# Nanobody recognition of a bacterial XRE family regulator

The site on this bacterial XRE family transcriptional regulator posed a problem of mixed chemistry. Its largely helical surface placed nonpolar side chains, which favor burial, beside arginines and glutamates, which are costly to shield from water without a polar partner. All structures here were computed, and each outcome is an assessment of a modelled interface rather than a measurement.

Target: MMDLIDIHLGRRLRRRRRILGLTQQQLAGACGVRFQQIQKYECAANRMSAARLWQLAEVLEVPVSYFYEGLGQDSNADKEPEPPEPYQGKETKDLIQAFYSLSERPRQRLLDLAKSLNETDSDVVGHAFP

Starting nanobody: EVQLVESGGGLVQAGGSLRLSCAASGFTFSKLVPYWYRQAPGKEREWVAAILPRGTAFYADSVKGRFTISRDNSKNTVYLQMNSLKPEDTAVYYCNVIEIRGGIITASYWGQGTQVTVSS

Predicted structure:
Amino acid sequence: MMDLIDIHLGRRLRRRRRILGLTQQQLAGACGVRFQQIQKYECAANRMSAARLWQLAEVLEVPVSYFYEGLGQDSNADKEPEPPEPYQGKETKDLIQAFYSLSERPRQRLLDLAKSLNETDSDVVGHAFP
Amino acid sequence: EVQLVESGGGLVQAGGSLRLSCAASGFTFSKLVPYWYRQAPGKEREWVAAILPRGTAFYADSVKGRFTISRDNSKNTVYLQMNSLKPEDTAVYYCNVIEIRGGIITASYWGQGTQVTVSS
């Protein structure tokens, strides 16, 4: 069972990074670590030590308390949708935004339509969205 | 009106240095996040560096250790100090500034660019 606190801290890290428009690799470079370590913190596969949290807070220009905001509130995860990953083109942004404005069933139907338009099945892996 | 003007480009020998400037007008600079991008002929525009409001800087791997981004909020200006220049650094360099409101990017502004040419 993953620690709910570690999950929360990872989500707060990812939120701040995305708001600033940083990739995991860019953040990792500022911290002197490989991007896989940032990735593992964000998905709670690795725990952040107190020293690491301090370093991340300094690098991202937030107080350490930022990472703990909303901890213990039932509606925290429901109230704040995650910012998208940094992104370069308008078409992709518009597509992602429109897709997630739909409820779950219409989203699945849109995925099914896209797959049916590709008769070679080359897009088999495209339904692994979070 | 929001305007960004880059300057400081030019021709320089490999191993040399240049300092680029991006002067901003028409907005409150101190809370904005400026970026440097570059575009070589025939290539896509690529990210180079960014600096946060309190001075924390981020760099692309290709320039780390050679380039330094800095900001002077009193002059609404961001700088890119480029040392140990290589011919592959030849590009048009663009200043980009983003606004973040309510946790989202609400605007992105670009300068006209300044040419940097590094001869071997």
């Amino acid at each position: 069972m993953m620690d709910l606190i570690d999950i929360h801290l990872g989500r707060r890290l990812r939120r701040r990074r995305r708001i600033l428009g940083l990739t995991q690799q860019q953040l990792a470079g500022a911290c002197g670590v490989r991007f896989q370590q940032i990735q593992k913190y964000e998905c709670a596969a690795n725990r952040m030590s107190a020293a690491r949290l301090w370093q991340l807070a300094e690098v991202l220009e937030v107080p350490v308390s930022y990472f703990y905001e909303g901890l213990g509130q039932d509606s925290n995860a429901d109230k704040e949708p995650e910012p998208p990953e940094p992104y370069q083109g308008k078409e992709t942004k518009d597509l992602i935004q429109a897709f997630y404005s739909l409820s779950e069933r219409p989203r699945q139907r849109l995925l099914d339509l896209a797959k049916s338009l590709n008769e070679t099945d080359s897009d088999v892996v495209g339904h692994a969205f979070p | 009106e929001v305007q960004l003007v880059e300057s400081g480009g030019g021709l320089v020998q490999a191993g040399g240095s240049l300092r680029l400037s991006c002067a901003a007008s028409g907005f409150t600079f101190s809370k904005l996040v400026p970026y440097w991008y570059r575009q070589a002929p025939g290539k896509e525009r690529e990210w180079v560096a960014a600096i946060l409001p309190r001075g924390t800087a981020f760099y692309a791997d290709s320039v780390k250790g050679r380039f330094t981004i800095s900001r002077d909020n009193s002059k609404n200006t961001v700088y890119l100090q480029m040392n140990s220049l290589k011919p592959e650094d030849t590009a048009v360099y663009y200043c980009n500034v983003i606004e973040i409101r309510g946790g989202i990017i609400t605007a992105s502004y670009w300068g006209q660019g300044t040419q940097v040419t590094v001869s071997s």

Numbering runs sequentially along each chain, not by an antibody convention. At the start, the binder's CDR2 loop lay against the target's Glu61 and nearby nonpolar residues. Binder Tyr35 in CDR1 hydrogen-bonded to the backbone of target Leu20, while Ile100 in CDR3 rested on target Ile19.

## 1. I98R

I98R increased predicted affinity over the starting design and was kept. Neither isoleucine nor arginine at this CDR3 position touched the target consistently, so the contacts did not explain the gain.

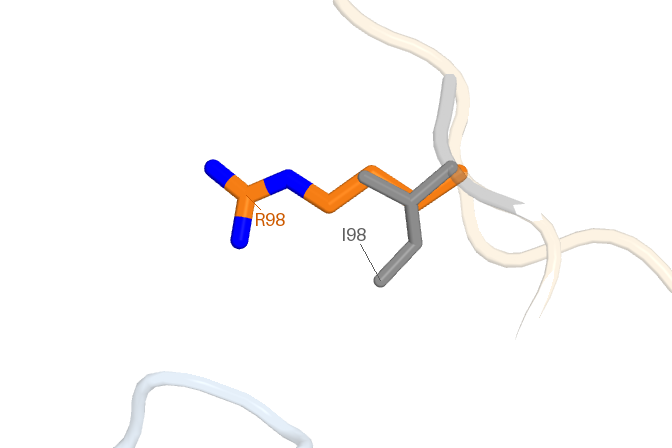
The I98R change, with no target residue near enough to draw; close-ups show old side chains in gray, new ones in orange and target residues in blue. Each close-up shows one of several predicted models, with close polar atoms joined by dashes; the description keeps to bonds found in a majority of the models.

## 2. R101S+G103E

With R101S+G103E, predicted affinity rose again, and both CDR3 changes were carried forward. Position 101 had no stable contact before or after. Gly103 had only grazed target Ile19, whereas Glu103 formed salt bridges with target Arg12 and Arg15 and packed against the latter. Charge pairing was the likely benefit, although this candidate did not separate the two changes.

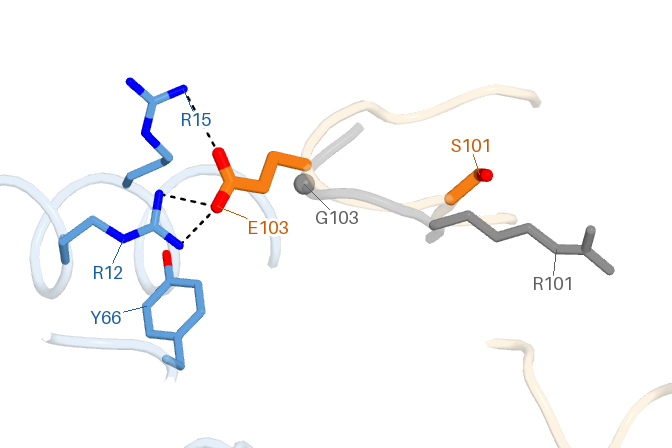
G103E and R101S with target Arg12, Arg15 and Tyr66.

## 3. Y35F+L52F+E103M

Y35F+L52F+E103M scored far below the best design so far and was discarded. No reliable binding geometry emerged. Phenylalanine lacked the hydroxyl that Tyr35 offered to the target's Leu20 backbone, and methionine could not replace the salt bridges of Glu103. In CDR2, a ring also displaced Leu52, which had fitted against target Leu20, Leu60 and Glu61. Any of these could have contributed.

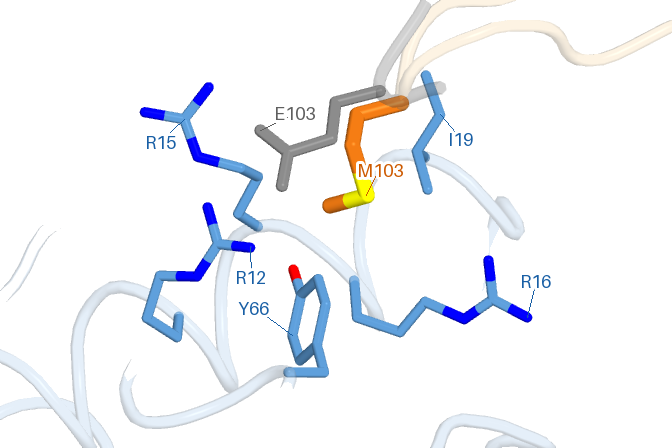
E103M with target Arg12, Arg15, Arg16, Ile19 and Tyr66.

## 4. K31R

K31R was predicted to be neutral and was not adopted. The exchange preserved a positive charge in CDR1, and neither side chain engaged the target steadily.

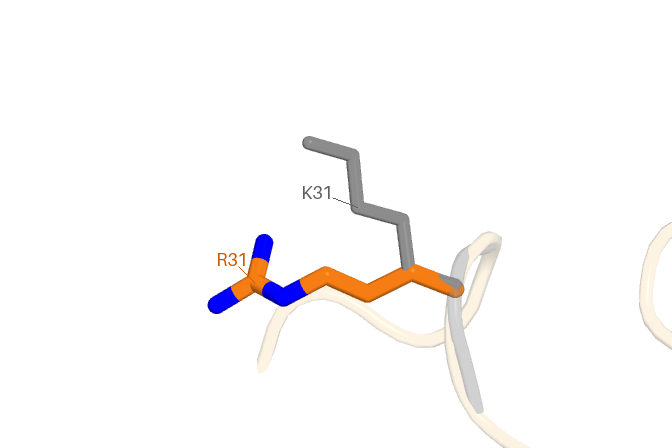
K31R, with no target residue within drawing range.

## 5. L52N+F58W

Predicted affinity fell sharply with L52N+F58W, and the pair was dropped. The complex could not be modelled with confidence. In CDR2, Asn52 put a polar amide where leucine had met a partly nonpolar surface, while Trp58 enlarged a ring that had nestled against target Leu22, Leu27, Ala30 and Val59. A desolvation penalty and crowding were both plausible.

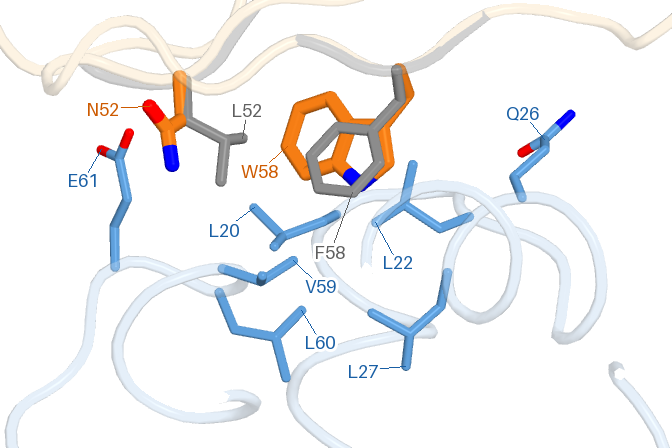
F58W and L52N with target Leu20, Leu22, Leu27, Val59, Leu60 and Glu61.

## 6. K31R+Y35Q

K31R+Y35Q was predicted to be strongly deleterious and was set aside. Arg31 again made no lasting contact. Tyr35 had both packed against target Leu20 and hydrogen-bonded to its backbone, but the shorter Gln35 only brushed it. Since K31R alone had been neutral, losing the tyrosine was the probable cause.

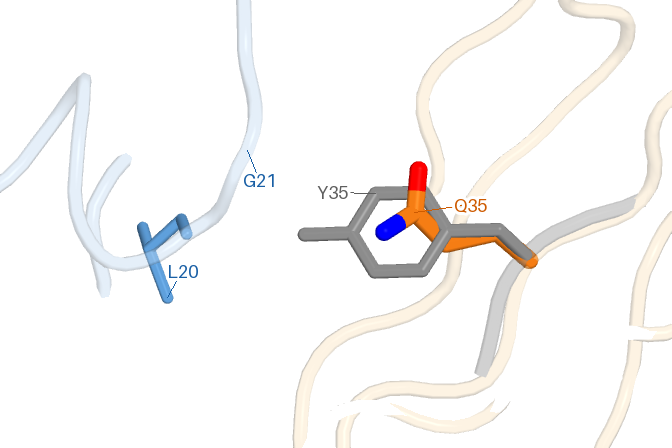
Y35Q with target Leu20 and Gly21.

## 7. Y59L+I100T

Y59L+I100T was far inferior by the score and was not retained. Leu59 in CDR2 lost the tyrosine's marginal contact with target Gln26. Thr100 still packed against target Ile19, though with a smaller, more polar side chain. The binder shifted, bringing its Tyr35 onto target Gly21 and its Phe58 off target Leu27. Poorer nonpolar coverage may have mattered, but neither change was tested alone.

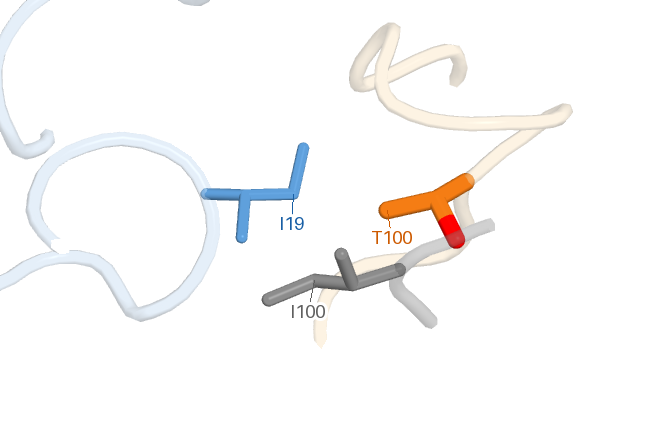
I100T with target Ile19.

## 8. P53N+I104W+I105N

For P53N+I104W+I105N, predicted affinity was much lower, and the best design so far stood. The binder moved, and Asn53 in CDR2 gained a backbone hydrogen bond to target Glu61, which proline had scarcely touched. In CDR3, Trp104 traded a glancing contact with target Ile19 for packing against target Pro81, while Asn105 largely gave up the isoleucine's hold on Ile19. The new contacts apparently did not compensate for uncovering that nonpolar residue or disturbing the loops.

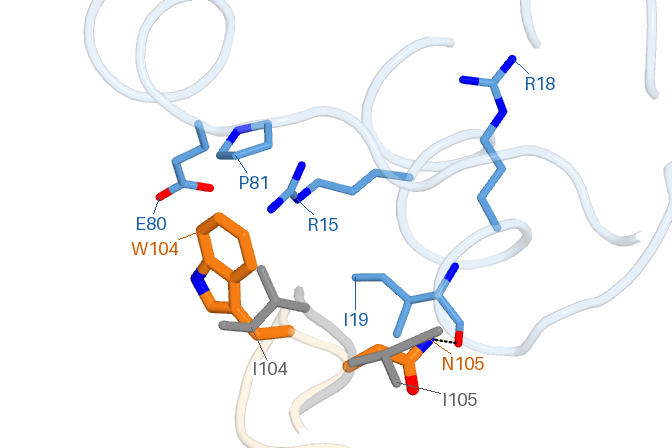
I104W and I105N with target Arg15, Arg18, Ile19, Glu80 and Pro81.

## 9. K31R+P34L+Y35Q

K31R+P34L+Y35Q scored above the best design so far, and all three CDR1 changes were kept. Positions 31 and 34 had no steady target contact before or after. Gln35 surrendered the tyrosine's interactions with target Leu20 and just reached target Gly21. As the binder resettled, its Arg98 came to pack against Leu20, and its Phe58 left target Leu27.

Only P34L distinguished this candidate from candidate 6, so it made the difference in this context. Removing the proline may have let the backbone adjust, allowing Leu20 to be covered in another way.

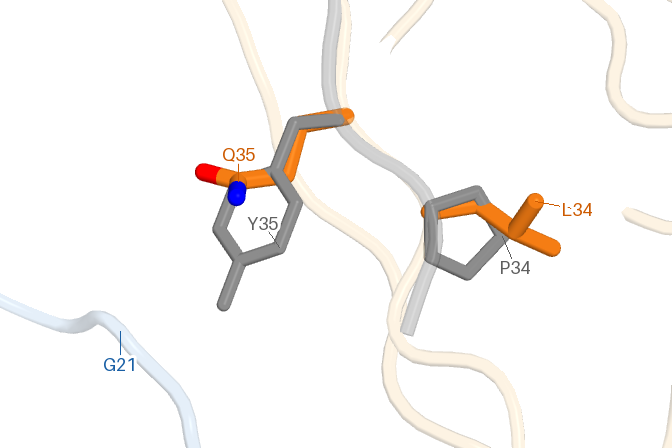
Y35Q and P34L with target Gly21.

## 10. V33Y+P53I+T56E

V33Y+P53I+T56E caused a large decrease in predicted affinity and was abandoned. The binder's placement became uncertain. Val33 in CDR1 had packed against target Leu20, and Pro53 had skimmed target Glu61. Thr56 in CDR2 had packed against target Val59 and Glu61, hydrogen-bonding to the latter through side chain and backbone. A glutamate there could have repelled Glu61, although the other changes also added bulk.

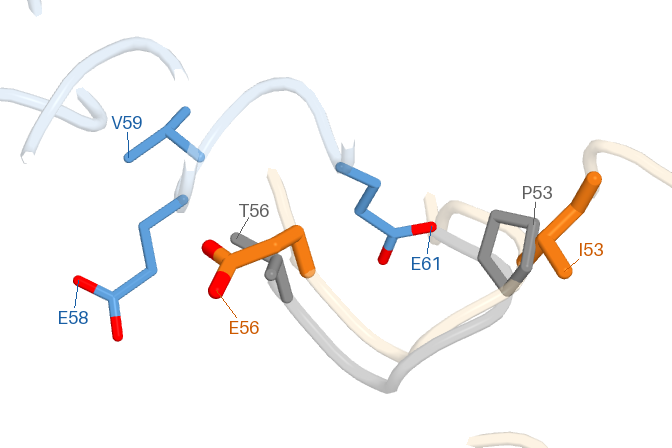
T56E and P53I with target Glu58, Val59 and Glu61.

## 11. L52Y+R54K+R98Y

L52Y+R54K+R98Y scored well below the best design so far and went no further. It yielded no dependable model of the complex. Tyrosines replaced Leu52 and Arg98, both of which had packed against target Leu20, so crowding was a possible cause. Lys54 in CDR2 preserved the charge, though not the shape, of an arginine that had lain against target Glu61 and made a backbone hydrogen bond to it.

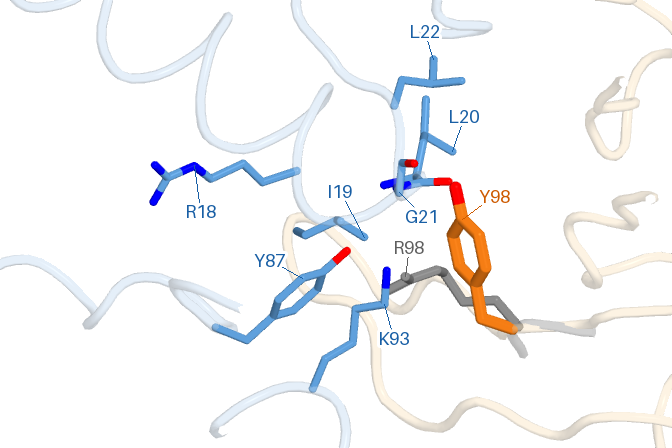
R98Y with target Arg18, Ile19, Leu20, Gly21, Tyr87 and Lys93.

## 12. I100F+E103Q+Y109S

Predicted affinity decreased with I100F+E103Q+Y109S, and these CDR3 changes were declined. In a shifted complex, Phe100 kept the isoleucine's contacts with target Ile19 and Leu20 and added target Arg16. Gln103 packed against target Arg15 and Tyr66 and made a backbone hydrogen bond to Arg15, but the salt bridges were gone. Ser109 lost a faint contact with target Tyr100. The extra packing may have been poor repayment for the lost charge.

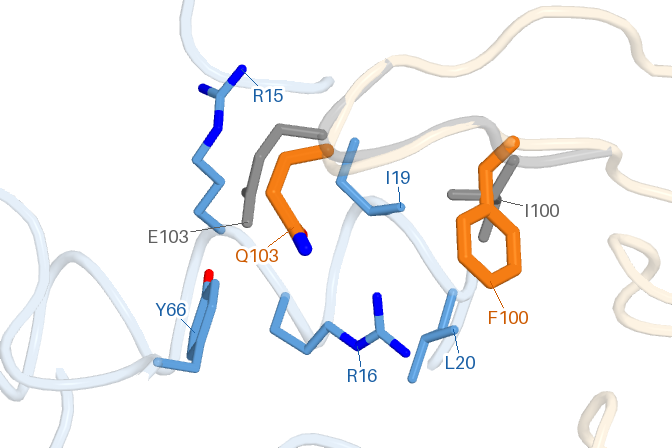
E103Q and I100F with target Arg15, Arg16, Ile19, Leu20 and Tyr66.

## 13. V33Y+G55Y

V33Y+G55Y was predicted to be highly deleterious and was rejected. Tyr33 stayed against target Leu20 and added a hydrogen bond to target Arg16, while Tyr55 in CDR2 kept the glycine's backbone bond to target Glu61. The binder moved, however: its framework Asp61 hydrogen-bonded to target Gln25, and its Arg98 came off Leu20. One or both rings may have forced a poorer fit.

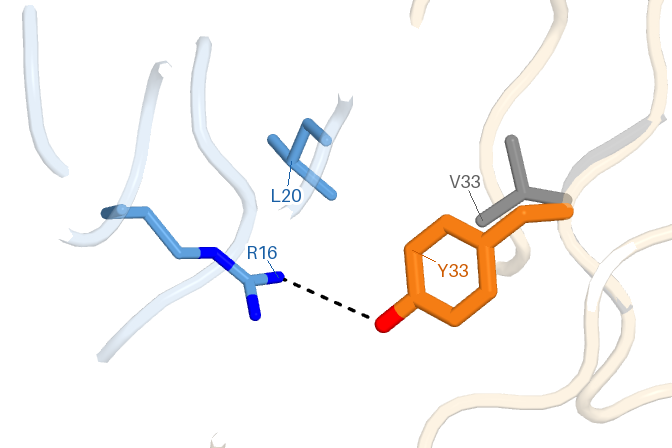
V33Y with target Arg16 and Leu20.

## 14. E103G

Reverting a single residue, E103G, left predicted affinity far lower, so the glutamate stayed. The binder shifted, and Gly103 made only a backbone hydrogen bond to target Arg15, losing the packing and both salt bridges. This isolated the glutamate's contribution and supported charge pairing as the explanation for candidate 2.

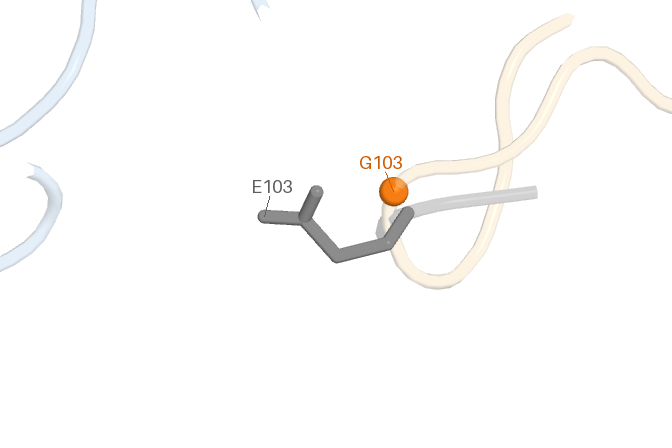
E103G, with no target residue close enough to show.

## 15. R98F

R98F was markedly inferior by the score and was not taken up. Phe98 packed against target Leu20 as arginine had, but the binder shifted and its Ile100 lost contact with that leucine. A rigid ring may have shared this surface less well than arginine's flexible chain.

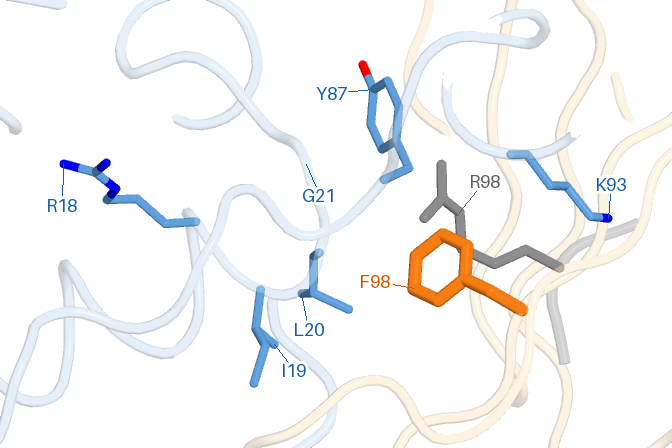
R98F with target Arg18, Ile19, Leu20, Gly21, Tyr87 and Lys93.

## What the target favored

Candidate 9 was the best overall, carrying K31R+P34L+Y35Q+I98R+R101S+G103E. Its predicted affinity was far higher than that of the start, and its interface was modelled with confidence.

Final nanobody: EVQLVESGGGLVQAGGSLRLSCAASGFTFSRLVLQWYRQAPGKEREWVAAILPRGTAFYADSVKGRFTISRDNSKNTVYLQMNSLKPEDTAVYYCNVREISGEIITASYWGQGTQVTVSS

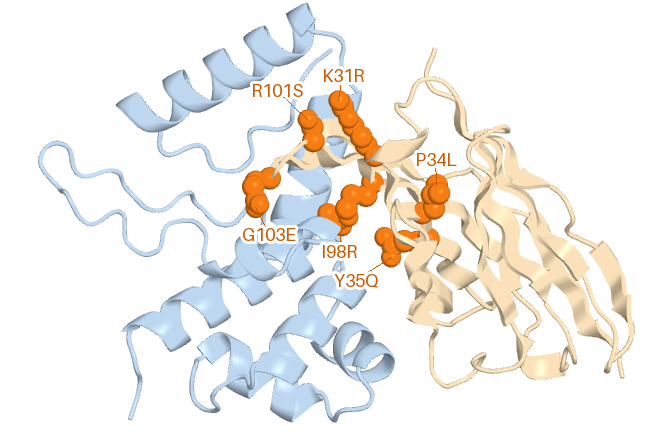
The final complex, with the target in pale blue, the binder in pale orange and side chains that differ from the start as orange spheres.

The predictions favored an acidic side chain at binder position 103, facing target Arg12 and Arg15. They also favored covering target Ile19 and Leu20 with aliphatic surfaces, supplied by binder Val33, Leu52, Ile100 and the flexible chain of Arg98. In CDR2, Arg54, Gly55 and the small, polar Thr56 hydrogen-bonded to target Glu61, while Phe58 covered target Leu22, Ala30 and Val59. Framework Trp47 rested on target Gln26.

The predictions disfavored removing the charge at binder position 103 and placing phenylalanine at 98. Candidates with rings at 33, 52 or 55, a larger ring at 58, an acid at 56, or polar residues at 52, 100 or 105 also fared poorly, although those changes were only tested in combination. Gln35 was favored only alongside Leu34, showing how a residue with no target contact could alter what its neighbor needed to supply.